User: How can a binder grip a mostly helical surface where charged glutamates and arginines sit among hydrophobic side chains? My target is a bacterial DUF4276 family protein, and my binder is a nanobody.

Target: MKDLVILVADKNMEYAVKGILSRPQALSIREISFNIFIHSYHDPGCLNEGHYFLQSALNQYRHALILFDREGCGREGLTRQELEELVEANLFRSGWQQAAAIVLEPELEIWVWSDSPQVAETLGWKNKQQDLKSWLIKKGFLQEGELKPSRPKESIEAVLKQVRKPRSSMLYRRLAEKVSFGRCTDEAFNKFKSTLQNWFSK

Starting nanobody: QVQLVETGGGLVQPGGSLRLSCTASGFSLSKYSVTWYRQAPGKQRELVAVIYGLLGLINYTDSVRGRFTISRDNTKNMVYLQMNSLKPEDTAVYYCNVDYSPSWGQGTQVTVSS

Modelled complex:
Amino acid sequence: MKDLVILVADKNMEYAVKGILSRPQALSIREISFNIFIHSYHDPGCLNEGHYFLQSALNQYRHALILFDREGCGREGLTRQELEELVEANLFRSGWQQAAAIVLEPELEIWVWSDSPQVAETLGWKNKQQDLKSWLIKKGFLQEGELKPSRPKESIEAVLKQVRKPRSSMLYRRLAEKVSFGRCTDEAFNKFKSTLQNWFSK
Amino acid sequence: QVQLVETGGGLVQPGGSLRLSCTASGFSLSKYSVTWYRQAPGKQRELVAVIYGLLGLINYTDSVRGRFTISRDNTKNMVYLQMNSLKPEDTAVYYCNVDYSPSWGQGTQVTVSS
């Protein structure tokens, strides 16, 4: 019996989650056994069919997580938290005793943005006259006083274009390995962290 | 950290009733999902009932469906578990938890015995 099964919407999300879970001490949890699966219908599949997908895993895993972006899920009229309640209710009804849904708002990239200098380094922002934060403000991706871009995927794409690097799933893993869990104010990330701590405390 | 207090447990005969209460000090429960769990000696903690904070959905584990009722009173900042037709297998320590908090209260003991 493994500790955790995770259903995610795409490969970038899989790699970001792998990066976060590579540092259990930073999450204040024990080491856990886990597997990650991708739903073939992405965000709408996670929302509408995730509990069907995970039903076959009931006898193999003690805990289940579903992660998907609110943007593009097909029910954007609901809040992040309302979407989580729908999915969690369906997981419980299908037989899960320990399950949660984490809906990212606006999208995954909000988790990998921080004001850490390691973010700029990981993106390849080196040997530039202007620091990354100032460049993002100048380009309109970040407002003065904000910690994270409001359009985080477009902001990553713009930076990568400027430094001539491809956007890859491995980049998401590397970014996730570098982010500060203690400084993150994102509500979905805090639910993700608190859920893991509730289930897997040392 | 969020702290919840469970009350209302006791000793009761089979077929009897108890009402458990879950409350919080220092914050409102009105928008949080609240879950009752139970743990019998030598068993893992199991989910009993959940009341969701935003959509008002309610779920029960199969073994209590039709006998237990979860409800919320926002004016008293309380969540209740009404337990009717109690059976010896309902004997456990009962806990409430909010929004997957890693913090657990001491729980309240329910003992169903003739």

Model: It has to cover nonpolar surface while leaving polar groups with partners or water. Every structure and outcome here is computed rather than measured, with effects on binding predicted from modelled interfaces. Numbering runs sequentially along each chain, without an antibody scheme.

User: True or false: the L54V candidate and the starting nanobody bind about equally.

Model: False; L54V is predicted to bind better and becomes the working design. Like leucine, this CDR2 valine rests against target Q81, E82 and E85, its backbone hydrogen-bonding to E85. Elsewhere, binder T61 and N97 gain hydrogen bonds to target Q97 and N198, respectively. A shorter side chain may let the nanobody settle more comfortably.

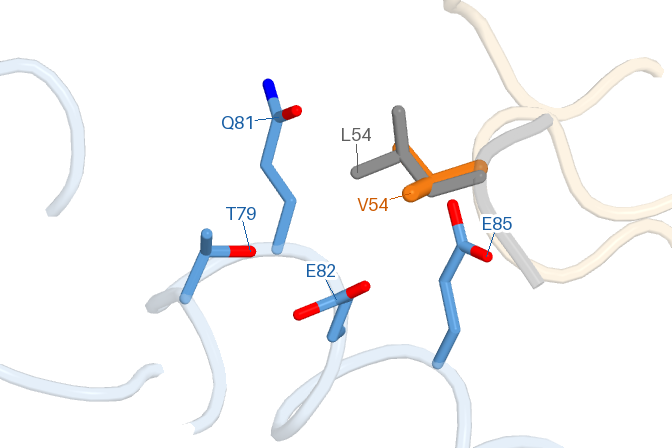
L54V, with the old side chain gray, the new one orange, and target T79, Q81, E82 and E85 blue. The close-ups each come from a single predicted structure, whose polar contacts are dashed; the text goes by what most predictions agree on, which may be fewer bonds.

User: Is binding enhanced by S33N?

Model: No, S33N diminishes predicted binding. This CDR1 serine only grazes target E85, and asparagine merely brushes E85 and E88. The cost may be indirect: target N198 loses hydrogen bonds to binder N97 and S101, although it gains one to binder W104.

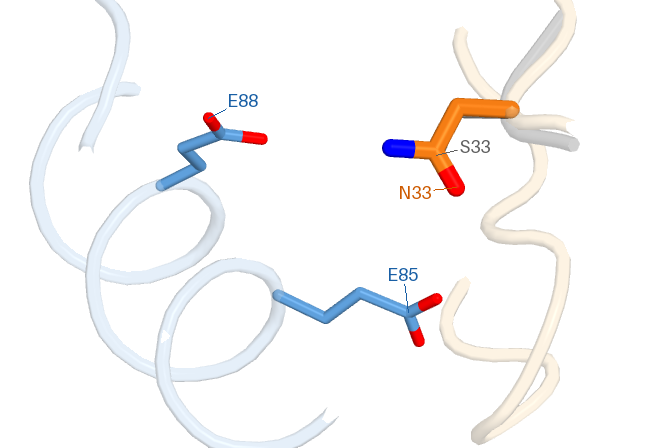
S33N beside target E85 and E88.

User: Does L57E give better affinity than the working design has?

Model: No, predicted affinity with L57E is about equal, so leucine stays. Glutamate replaces faint CDR2 contacts with a salt bridge to target R93. However, binder N59 and T61 lose their hydrogen bonds to target A89 and Q97, perhaps cancelling the benefit.

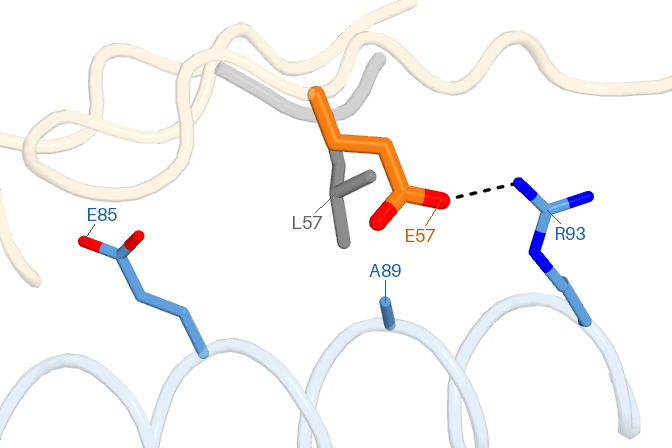
L57E beside target E85, A89 and R93.

User: I can only afford candidates that improve binding. Does Y52N + V54N qualify?

Model: It doesn't; predicted binding falls sharply. Binder Y52 and V54 cover the target helix from Q81 to A89, and small polar amides probably replace that packing poorly. No reliable pose emerges, and neither substitution can be blamed alone.

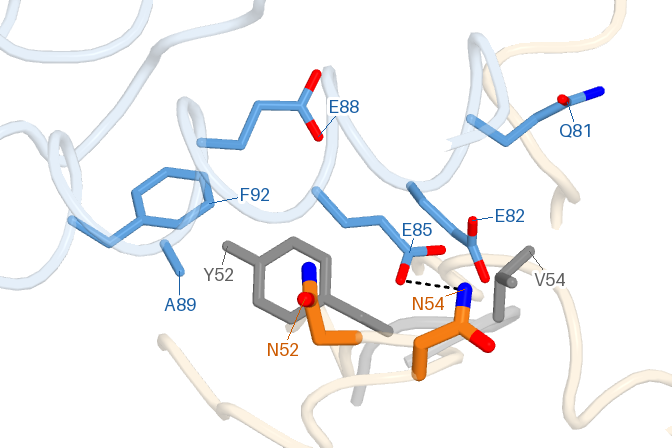
Y52N + V54N with target Q81, E82, E85, E88, A89 and F92.

User: Suppose I claim that N59D + Y100D binds about as well as the working design. Is that true?

Model: No, the pair is predicted to bind far worse. Binder N59 lies against target F92, while CDR3's Y100 contacts target E88, A100, K191 and T195 and hydrogen-bonds to A99's backbone. Removing the ring and adding negative charge near target E88 could both hurt, but the new arrangement is too uncertain to tell.

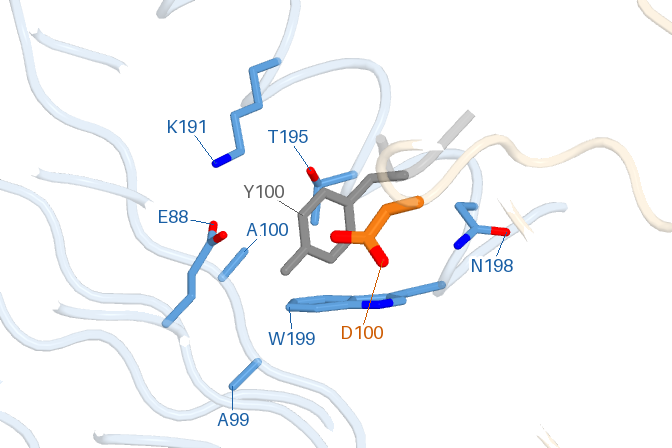
Y100D amid target residues including E88, A99, K191 and T195.

User: Does L55I + S101L enhance binding?

Model: No, computed binding is essentially unaltered, and the pair is set aside. Isoleucine preserves leucine's contacts with target E82, E85 and L86, while binder position 101 loses its backbone hydrogen bond to target N198. Binder D99 gains a salt bridge to target K191, so gains and losses may balance.

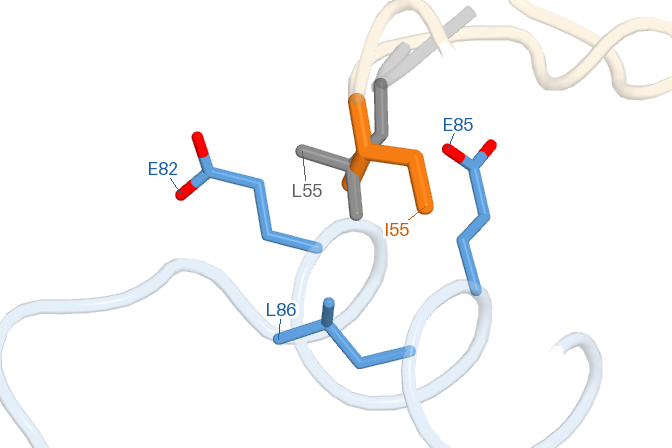
L55I beside target E82, E85 and L86.

User: Is affinity better with Y100W + S101Y?

Model: No, its expected affinity is far poorer. In the working design, these CDR3 residues hydrogen-bond to target A99 and N198. Larger aromatics side by side may overcrowd that area, though without a dependable pose this remains a guess.

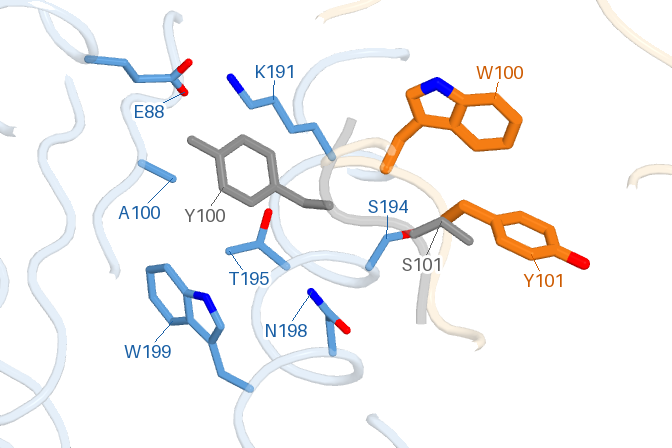
Y100W + S101Y amid target residues including E88, K191, T195 and N198.

User: Does K31R earn a place in my budget?

Model: It doesn't; predicted binding is flat with K31R, so lysine stays. This CDR1 position goes from no lasting contact to a backbone hydrogen bond with target Q81. Its positive charge is unchanged, and the added bond brings no evident benefit.

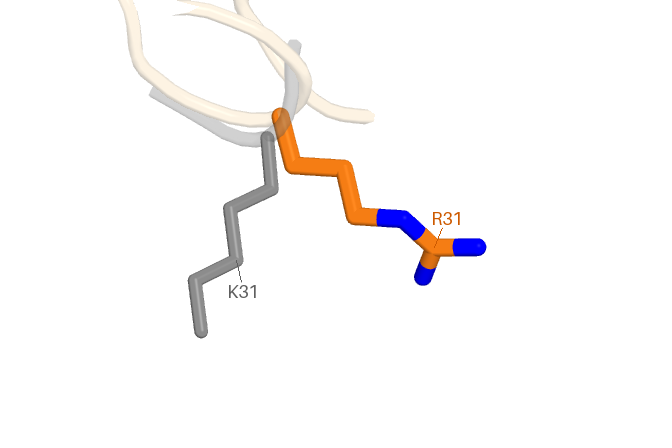
K31R, with no target residue near enough to draw.

User: True or false: L55I alone leaves binding about the same.

Model: False; L55I improves predicted binding and joins the working design. It retains packing against target E82, E85 and L86 and the backbone bond to E85. Binder S33 gains a hydrogen bond to target E85, while binder T61 loses its bond to target Q97. Branching nearer the backbone may seat CDR2 better, a benefit that S101L apparently masks in the earlier pair.

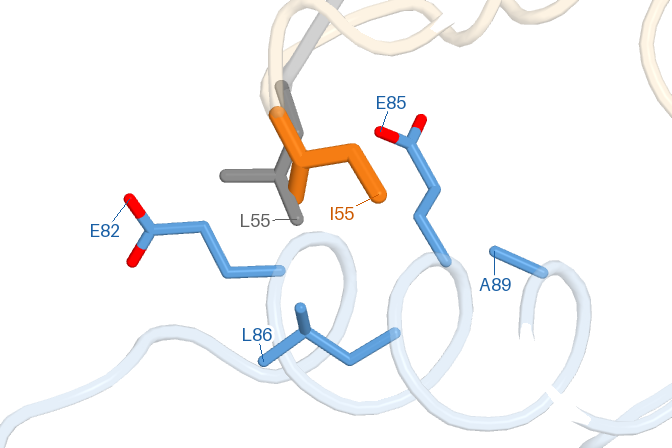
L55I with target E82, E85, L86 and A89.

User: Is binding strengthened by G53A?

Model: No, G53A greatly weakens modelled binding. The backbone bond to target E85 survives, and binder N97 loses its bond to target N198, which hardly explains so large a drop. CDR2 may need glycine's small size or unusual backbone angles here.

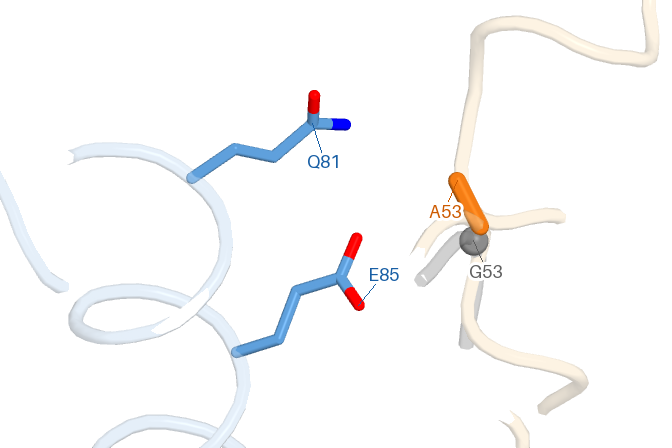
G53A beside target Q81 and E85.

User: Does V54R offer better affinity?

Model: No, V54R has poorer predicted affinity. Arginine lies along target Q81, E82 and E85 without forming a salt bridge to either glutamate. Binder K31's backbone bond to target Q81, present in the current working design, disappears. Extra length seems to outweigh any charge attraction.

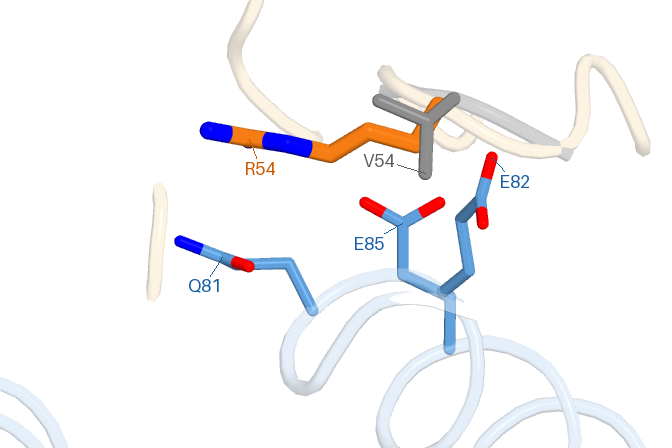
V54R beside target Q81, E82 and E85.

User: If I pay only for improvements, does N59S + Y100R make the cut?

Model: It doesn't; computed binding goes down. Serine gives up asparagine's contact with target F92. Arginine still hydrogen-bonds to the backbone of target A99, but of tyrosine's broad packing it keeps only target T195. Either loss could be responsible.

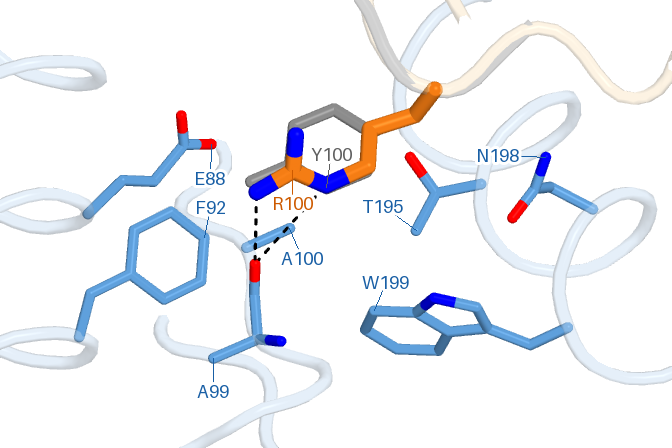
Y100R amid target residues including E88, F92, A99 and T195.

User: My claim is that V54F and the working design bind about equally. Does it hold?

Model: No, V54F is predicted to bind far worse. Packing shifts from target Q81 and E82 to Q81 and E85, and binder K31 again loses its bond to Q81. With leucine and arginine also trailing valine, compactness seems to matter more than hydrophobicity alone.

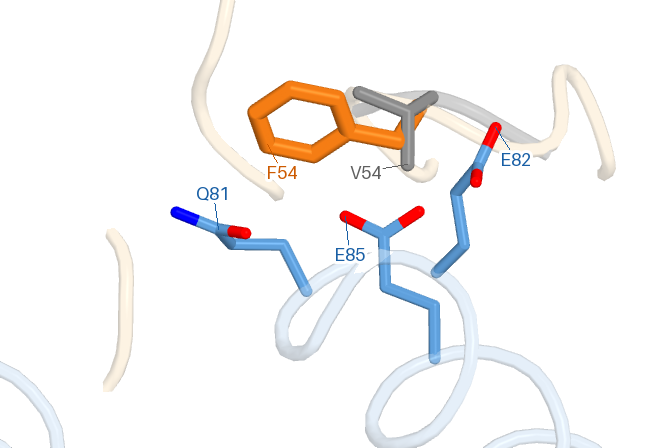
V54F beside target Q81, E82 and E85.

User: Is binding enhanced by I55E + Y100N?

Model: No, the pair severely diminishes predicted binding, and the complex cannot be modelled with confidence. I55E puts an acid where isoleucine meets target E82, E85 and L86, inviting repulsion. Y100N removes the ring that reaches target E88, K191 and T195. Their effects cannot be separated.

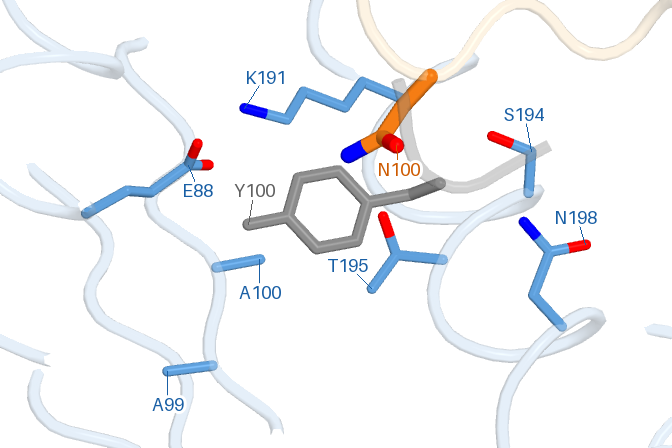
Y100N amid target residues including E88, A99, K191 and T195.

User: Does K31T raise affinity?

Model: No, K31T lowers expected affinity. Threonine keeps the backbone bond to target Q81, while binder N97 loses its bond to target N198. A long, positive side chain may suit the nearby acidic helix, although no direct contact shows this.

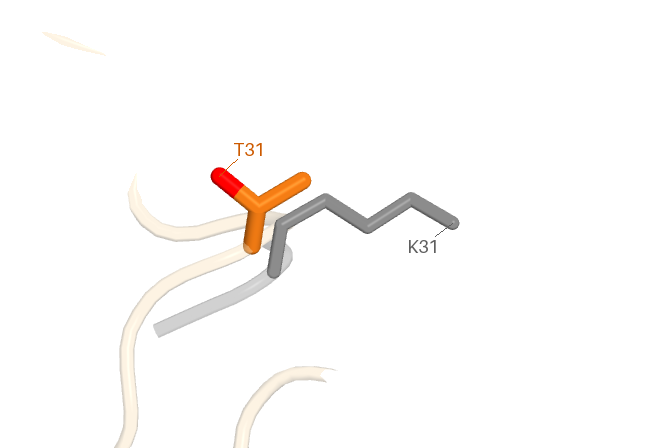
K31T, with no target residue close enough to show.

User: Would K31R + L57E qualify for my budget?

Model: It qualifies; predicted binding goes up, and both substitutions enter the working design. Binder R31 keeps the backbone bond to target Q81, and binder E57 turns a glancing contact with target R93 into a salt bridge. Each is neutral alone in the earlier L55 background, so the gain may reflect their combination or the presence of I55.

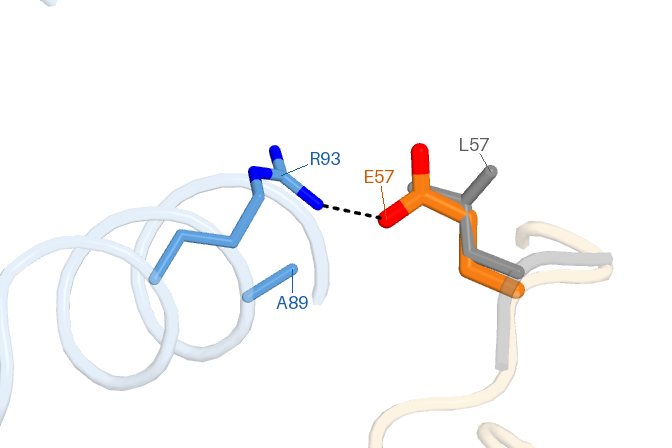
L57E beside target A89 and R93.

User: Which design is best overall?

Model: It is K31R + L54V + L55I + L57E, predicted to bind far better than the starting nanobody, with a confidently modelled interface.

Final nanobody: QVQLVETGGGLVQPGGSLRLSCTASGFSLSRYSVTWYRQAPGKQRELVAVIYGVIGEINYTDSVRGRFTISRDNTKNMVYLQMNSLKPEDTAVYYCNVDYSPSWGQGTQVTVSS

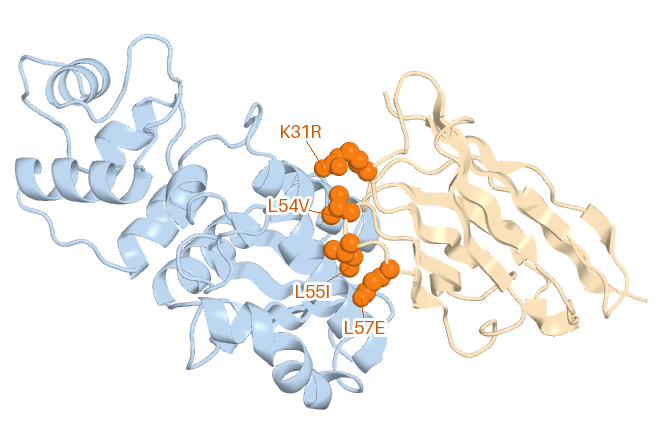
The final complex, with the target pale blue, the binder pale orange and the substituted side chains as orange spheres.

User: What does this target want from a binder?

Model: The predictions favor a closely fitting CDR2 whose backbone at positions 53 to 55 hydrogen-bonds to target E85. That means glycine at 53, compact valine at 54 and isoleucine at 55, with binder Y52 against the same helix. Binder L47 and N59 cover target F92.

In CDR3, they favor keeping Y100 for its broad packing and its bond to target A99, although every replacement comes paired with another substitution. Binder N97 and S101 supply hydrogen bonds to target N198. At the edges, they favor a long, positive residue at binder position 31 together with glutamate at 57, facing target R93.

They disfavor enlarging binder G53 or V54, asparagine at 33, threonine at 31, and paired substitutions that trade hydrophobic or aromatic packing for small polar or acidic side chains.